Mutations of an antibody Fv against a Ner winged helix-turn-helix domain

The binder, an antibody Fv, covered a largely polar surface of helices and connecting loops, rich in arginine and asparagine, on a Ner winged helix-turn-helix DNA-binding domain-containing protein from Eubacteriales. Every structure and outcome described here was computed, and no binding was measured.

Target sequence: MGKSDSTGKGMKPEEIRAAMYLNRVKLKDIANDAGVSIGRIHQVIYKIGRNKGYRIRPYIAKAIGKTVEEVWPDETNKESGEACQRACL

Starting design: VH: QVQLVQSGGGLVQPGGSLRVSCAASGFKFRNFSMDWVRQAPGKGFEWVGRSGGKMDGYTTEYAASVRGRFTISRHTSEDLLYLELNTVKTEDTAVYFCARLFVLDDDDLGIGYVIDIWGQGTMVTVSS VL: DIQMTQSPSSVSASVGDRVIITCRASQGIYSFLAWYQQKPGRAPRLLIYDADFLDSGVPSRFSGRGSGTEFTLTINSLQPEDFATYYCQQGGGSALTFGGGTKVEIK

Residues were numbered sequentially along each chain, without an antibody numbering scheme. In the starting model, heavy-chain CDR-H1 lay against target Asn32 to Val36, and CDR-H2 reached target Asp33, Arg55 and Tyr59. CDR-H3 spanned target Val36, Arg40 and Arg55, while the light chain met target Gln43, Ile48 and Asn51. Each trial mutated the incumbent, the best design up to that point, and was compared with it.

1. Heavy-chain L101R with light-chain F32Y ranked about level with the starting design. In CDR-L1, the added hydroxyl turned a marginal contact with target Asn51 into a hydrogen bond. Heavy-chain Arg101 in CDR-H3 only grazed target Gly35, as the leucine had. The new bond brought the pair no net gain, and the incumbent stayed.

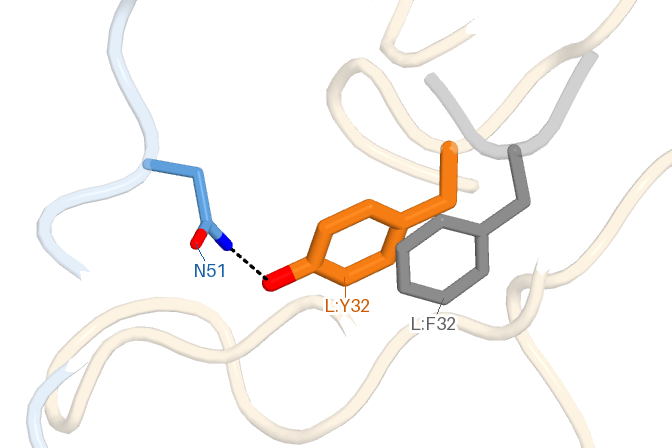
Light-chain F32Y beside target Asn51, with the old side chain in gray, the new one in orange and the target in blue. These views use one predicted model apiece and draw its polar contacts as dashes; the discussion ignores those that don't recur across predictions.

2. Heavy-chain F32L and D105Y ranked worse, and the variant could not be placed reliably. Heavy-chain Phe32 had packed against target Asn32, Gly35 and Val36. Heavy-chain Asp105 had hydrogen-bonded to the backbone of target Gly53 and Arg55 and formed a salt bridge with that arginine. Losing either the aromatic ring or the charge could have been responsible.

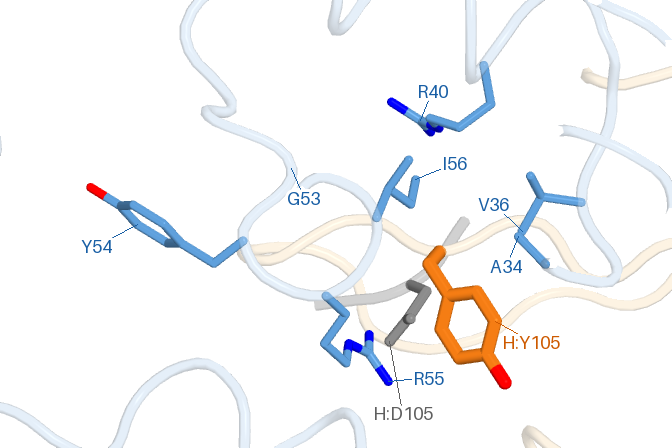
Heavy-chain D105Y with target Arg40, Gly53, Tyr54 and Arg55.

3. The predicted effect of heavy-chain L101P with light-chain F53H was negative, and the binding mode became uncertain. Heavy-chain Leu101 had contributed little contact, whereas light-chain Phe53 in CDR-L2 had rested on target Gln43 and Ile48. The more polar histidine may have suited the isoleucine poorly, although the proline could also have altered CDR-H3.

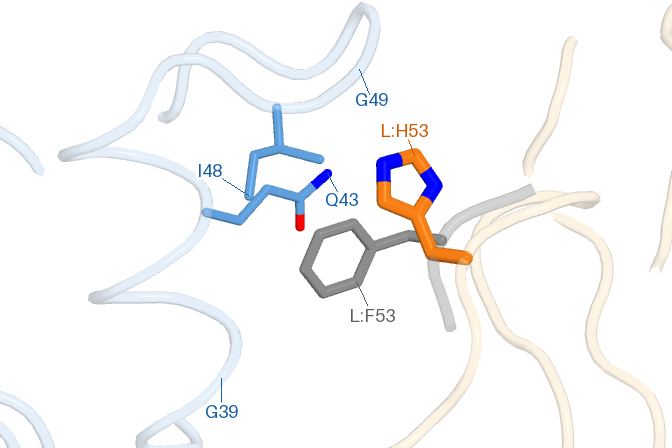
Light-chain F53H with target Gln43, Ile48 and Gly49.

4. Heavy-chain L109P with light-chain F32Y scored far above the starting design and became the incumbent. Light-chain Tyr32 hydrogen-bonded to target Arg50 as well as Asn51. Heavy-chain Pro109 just brushed target Arg55, where the leucine had made no lasting contact. Heavy-chain Met55 gained a backbone hydrogen bond to that arginine, and heavy-chain Ile111 lost its packing there. Since the tyrosine had brought no net gain in trial 1, the proline may have helped by shaping CDR-H3, but neither mutation was tested alone.

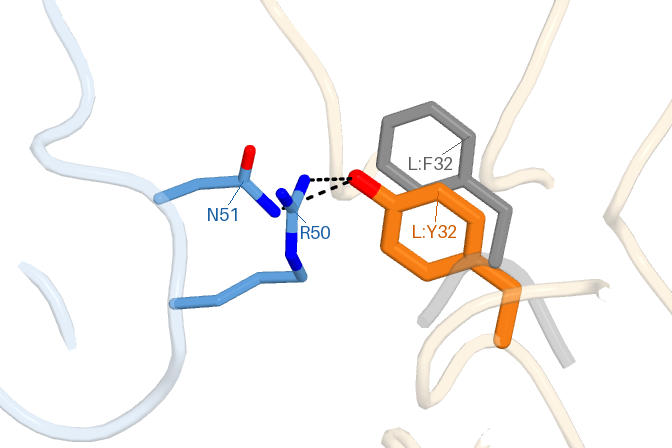
Light-chain F32Y with target Arg50 and Asn51.

5. Predicted affinity was much lower with heavy-chain D106N and light-chain D50N. Heavy-chain Asp106 had packed on target Tyr54 and Arg55 and hydrogen-bonded to their backbone, but the asparagine lay against target Arg50 instead. Light-chain residue 50 exchanged a hydrogen bond to target Gln43 for one from its backbone to Arg50. CDR-H3 gained contacts at target Asn51 and Lys52, while heavy-chain Phe102 left target Val36 and Ser37. Removing negative charge beside a basic loop plausibly drove this rearrangement.

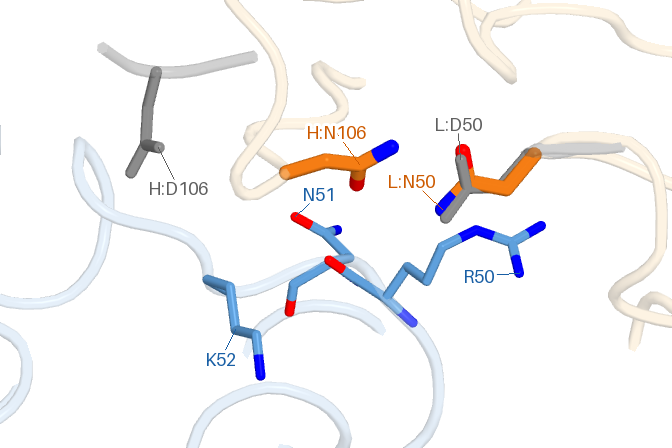
Heavy-chain D106N and light-chain D50N with target Arg50, Asn51 and Lys52, the old binder laid onto the new pose.

6. Heavy-chain F32Y with light-chain Y32T ranked far worse and yielded no dependable complex. The first mutation added a hydroxyl to the ring packed against target Asn32, Gly35 and Val36. The second left a side chain probably too short to reach target Arg50 and Asn51 as the tyrosine had.

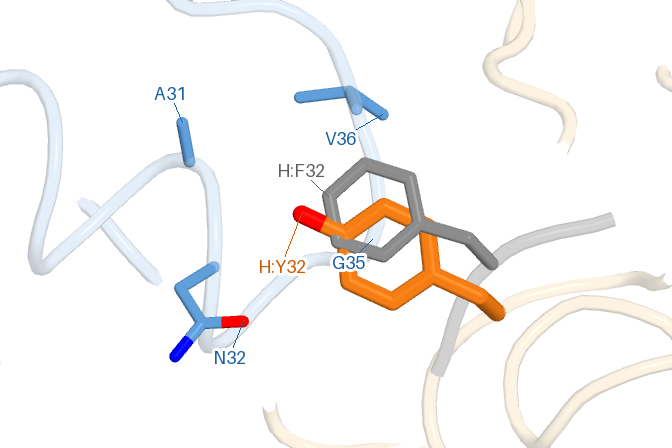
Heavy-chain F32Y with target Ala31, Asn32, Gly35 and Val36.

7. With heavy-chain F32I and M55Y, the design was expected to be a much weaker binder, and its position on the target was unresolved. Heavy-chain Met55 in CDR-H2 had fitted among target Ala34, Arg55 and Tyr59, where a rigid ring may have been harder to accommodate than a flexible chain. The isoleucine also removed the flat face that heavy-chain Phe32 had presented to target Gly35.

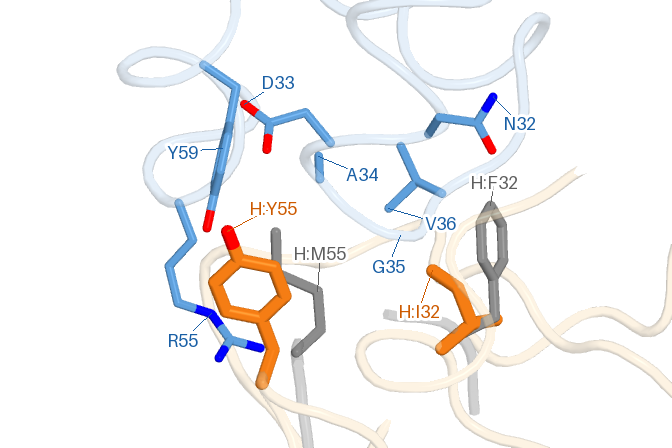
Heavy-chain M55Y and F32I with target Asn32 to Val36, Arg55 and Tyr59, the variant laid onto the earlier design's pose.

8. Heavy-chain F32W and light-chain Y32L scored far below the incumbent, with no trustworthy placement. Tryptophan remained aromatic but may have been too large for the site at target Gly35 and Val36. Leucine could not supply the tyrosine's hydrogen bonds to target Arg50 and Asn51.

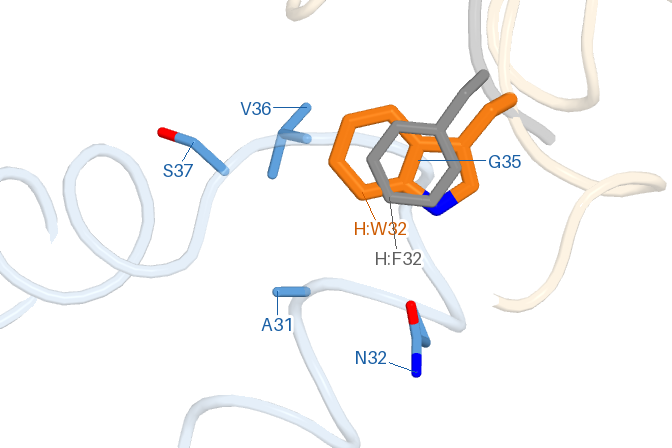
Heavy-chain F32W with target Asn32, Gly35, Val36 and Ser37.

9. Heavy-chain D106E with light-chain D50G had a strongly negative predicted effect and left the docking in doubt. Glutamate kept the charge but added length, possibly misplacing the carboxylate relative to the backbone of target Tyr54 and Arg55. Glycine removed the side chain at a position that had hydrogen-bonded to target Gln43.

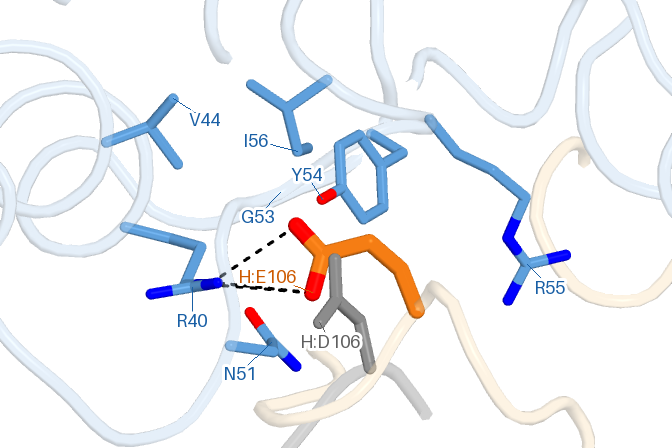
Heavy-chain D106E with target Gly53, Tyr54, Arg55 and Ile56.

10. Heavy-chain N31D and light-chain S31V ranked far worse, and no convincing arrangement emerged. Heavy-chain Asn31 had hydrogen-bonded to the backbone of target Asn32 and Asp33. Aspartate lacks the amide donor and would bring negative charge near that target aspartate, a plausible cause. Light-chain Ser31 had made only slight contact with target Arg50.

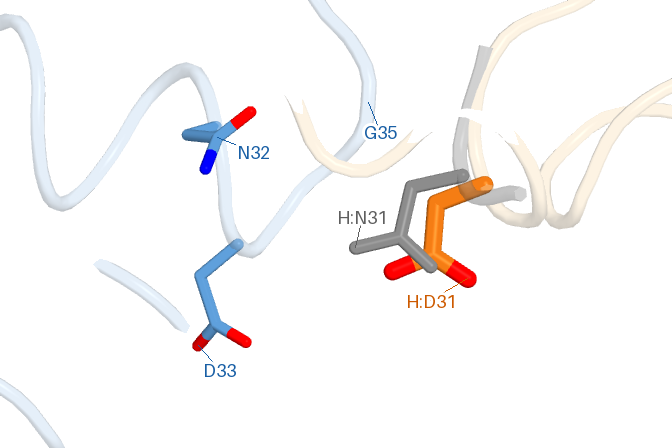
Heavy-chain N31D with target Asn32, Asp33 and Gly35.

11. Heavy-chain F102D and D105N gave much higher predicted affinity, and both were carried forward. Heavy-chain Phe102 had packed on target Val36, Ser37 and Arg40, whereas the aspartate hydrogen-bonded to the side chain and backbone of Ser37. Heavy-chain residue 105, which since trial 4 had rested on target Asn51, now hydrogen-bonded to it as well. Heavy-chain Val103 gained packing on target Val36 and a backbone hydrogen bond to Arg40, and heavy-chain Ile111 returned to target Arg55, although heavy-chain Phe32 and Met55 lost some contacts. Better polar pairing probably outweighed those losses, but the credit could not be divided between the mutations.

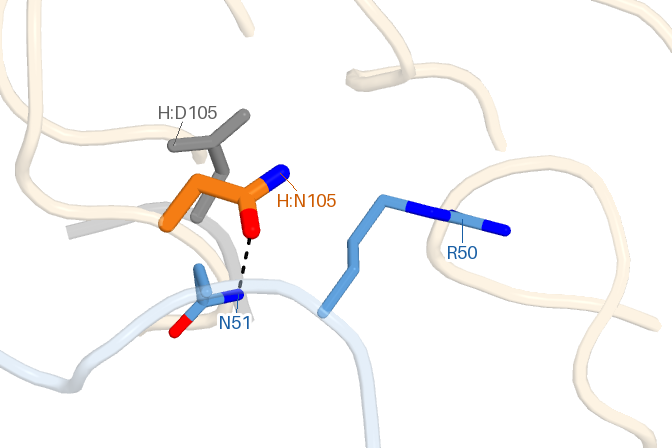
Heavy-chain D105N with target Arg50 and Asn51.

12. Heavy-chain V103G with light-chain F53Y scored far below the new incumbent and could not be docked with any certainty. Glycine removed the valine's packing on target Val36 and may have loosened the backbone that bonded to target Arg40. The tyrosine added a hydroxyl to a ring that had been lying on target Gly49.

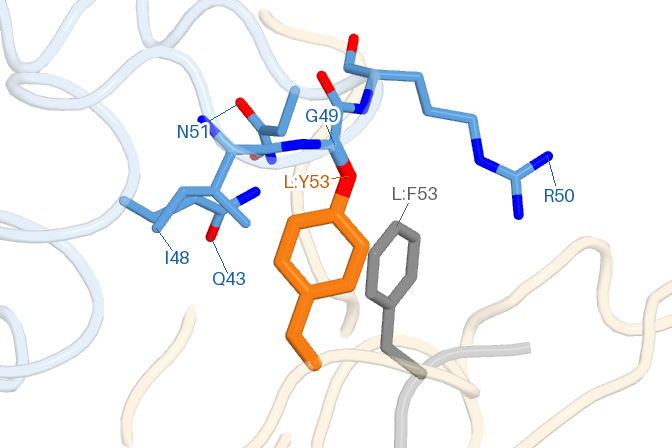
Light-chain F53Y with target Gln43 and Ile48 to Asn51.

13. Heavy-chain F32I and I111F ranked far worse. Heavy-chain Ile32 still packed on target Gly35 and Val36, but heavy-chain Phe111 did not keep the isoleucine's contact with target Arg55. Heavy-chain Asn31 lost its bond to target Asp33 and heavy-chain Val103 left target Val36, while heavy-chain Met55 and Asp106 gained backbone bonds to target Arg55. These mixed changes did not clearly explain so large a drop.

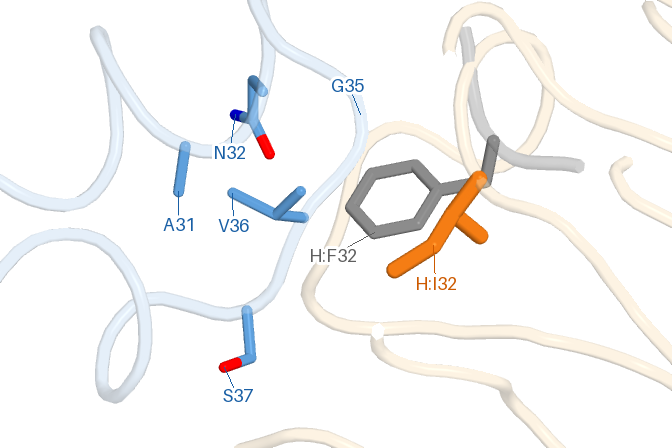
Heavy-chain F32I with target Asn32, Gly35, Val36 and Ser37.

14. Predicted affinity fell sharply with heavy-chain L104D and D106W, and the modelled complex was unreliable. Heavy-chain Asp106 had nestled against target Gly53 to Arg55, hydrogen-bonding to the backbone from Tyr54 to Ile56, a role a bulky indole was unlikely to fill. Heavy-chain Leu104 had bonded to target Asn51 through its backbone, so the cost of replacing that side chain was less clear.

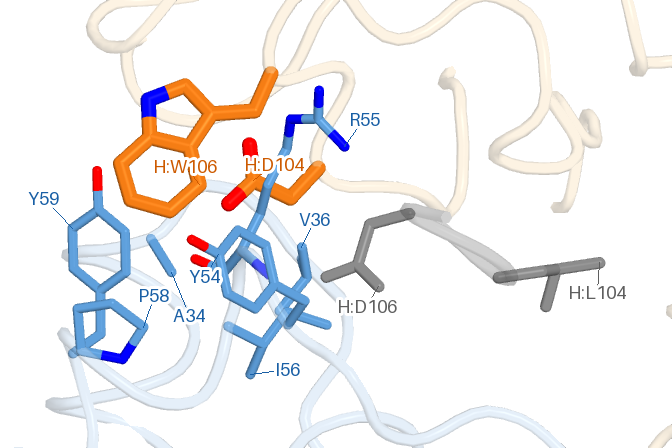
Heavy-chain D106W and L104D with target Tyr54, Arg55, Ile56 and Tyr59, the variant laid onto the earlier design's pose.

15. Heavy-chain L101P with light-chain D55N ranked better and replaced the incumbent. Neither position made steady contact with the target before or after, so the effect was presumably indirect. Heavy-chain Phe32 regained target Asn32, and heavy-chain Met55 recovered its packing on target Ala34 and backbone bond to Arg55 while leaving Ile56. Heavy-chain Asn105 lost its contacts with target Asn51. The same proline had ranked worse in trial 3, suggesting that the accompanying mutation or the surrounding loop mattered.

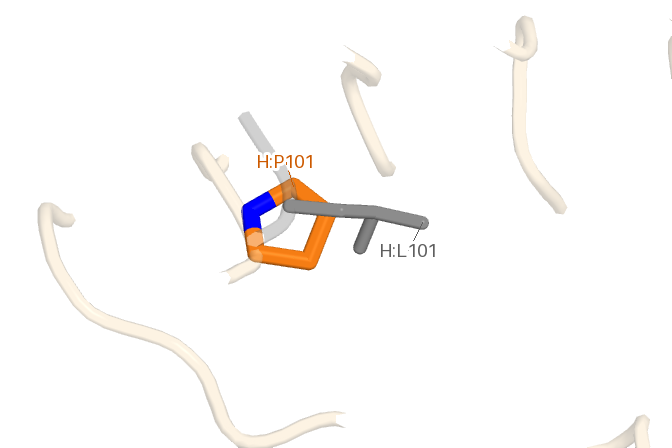
Heavy-chain L101P, with no target residue close enough to be drawn.

16. Heavy-chain F32L with light-chain F53M was expected to be a far weaker binder, and its orientation was uncertain. The heavy-chain ring had covered target Asn32, Gly35 and Val36, and the light-chain ring target Gly49 and Arg50. Both replacements were hydrophobic, suggesting that flat shape mattered at one or both of these glycine-containing patches.

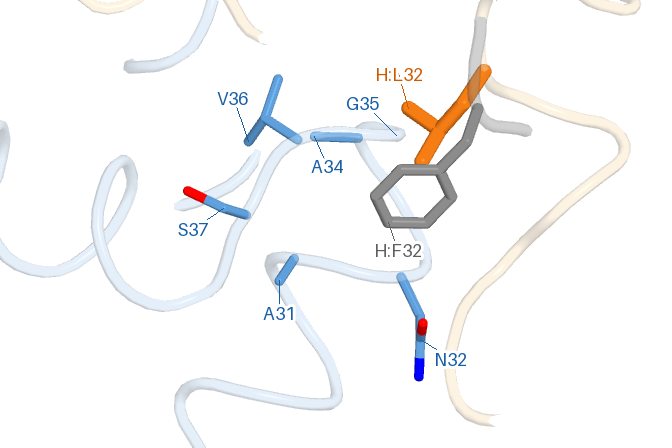
Heavy-chain F32L with target Asn32, Gly35 and Val36, the variant laid onto the earlier design's pose.

17. Heavy-chain L104P and light-chain D50R scored far below the incumbent. The binder adopted a different pose, in which neither new residue held a contact. Proline lacks a backbone NH and may have disrupted the bond from heavy-chain Leu104 to target Asn51. Light-chain Asp50 had formed a backbone hydrogen bond and a salt bridge with target Arg50, which an arginine would be expected to repel.

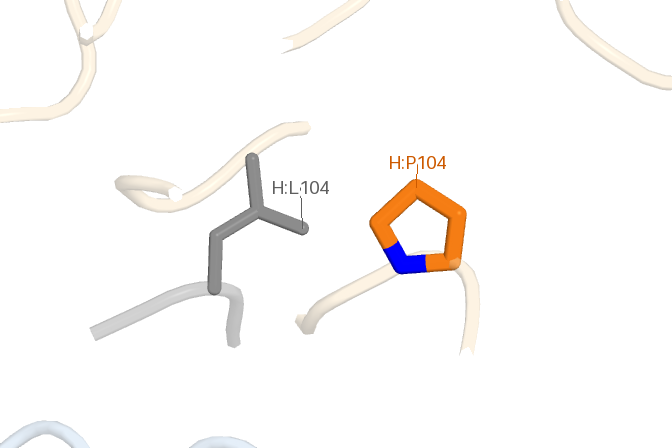
Heavy-chain L104P, the old binder laid onto the new pose, with no target residue close enough to be drawn.

The best design came from trial 15. It ranked far better than the start and had a confidently predicted interface. It carried heavy-chain L101P, F102D, D105N and L109P and light-chain F32Y and D55N.

Final design: VH: QVQLVQSGGGLVQPGGSLRVSCAASGFKFRNFSMDWVRQAPGKGFEWVGRSGGKMDGYTTEYAASVRGRFTISRHTSEDLLYLELNTVKTEDTAVYFCARPDVLNDDDPGIGYVIDIWGQGTMVTVSS VL: DIQMTQSPSSVSASVGDRVIITCRASQGIYSYLAWYQQKPGRAPRLLIYDADFLNSGVPSRFSGRGSGTEFTLTINSLQPEDFATYYCQQGGGSALTFGGGTKVEIK

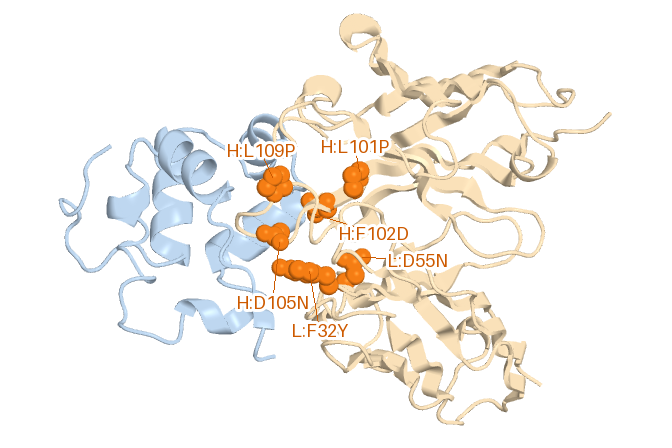
The final complex, with the target in pale blue, the binder in pale orange and side chains that differ from the start as orange spheres.

The predictions favored aspartates facing the target's basic and hydrogen-bonding groups. In the final model, heavy-chain Asp102 bonded to target Ser37, Asp106 to the backbone of target Lys52 and Gly53, and Asp108 to target Arg86. Light-chain Asp50 and Asp52 paired with target Arg50, and light-chain Tyr49 bonded to target Gln43. The acidic target Asp33 was met instead by an amide and a positive charge, heavy-chain Asn31 and Lys54.

For packing, the predictions favored phenylalanine at heavy-chain 32 over target Gly35 and Val36, phenylalanine at light-chain 53 over target Gly49 and Arg50, and a flexible methionine at heavy-chain 55 beside target Arg55 and Tyr59. Heavy-chain Val103 and Leu104 supplied backbone bonds to target Arg40 and Asn51. Prolines at heavy-chain 101 and 109 and tyrosine at light-chain 32 accompanied gains without being main contacts in the final model. Because mutations always came in pairs, no single-residue preference was isolated. With that limit, the predictions argued against replacing either phenylalanine, altering heavy-chain Asp106 or light-chain Asp50, putting glycine at heavy-chain 103 or proline at 104, and placing like charges opposite target Asp33 or Arg50.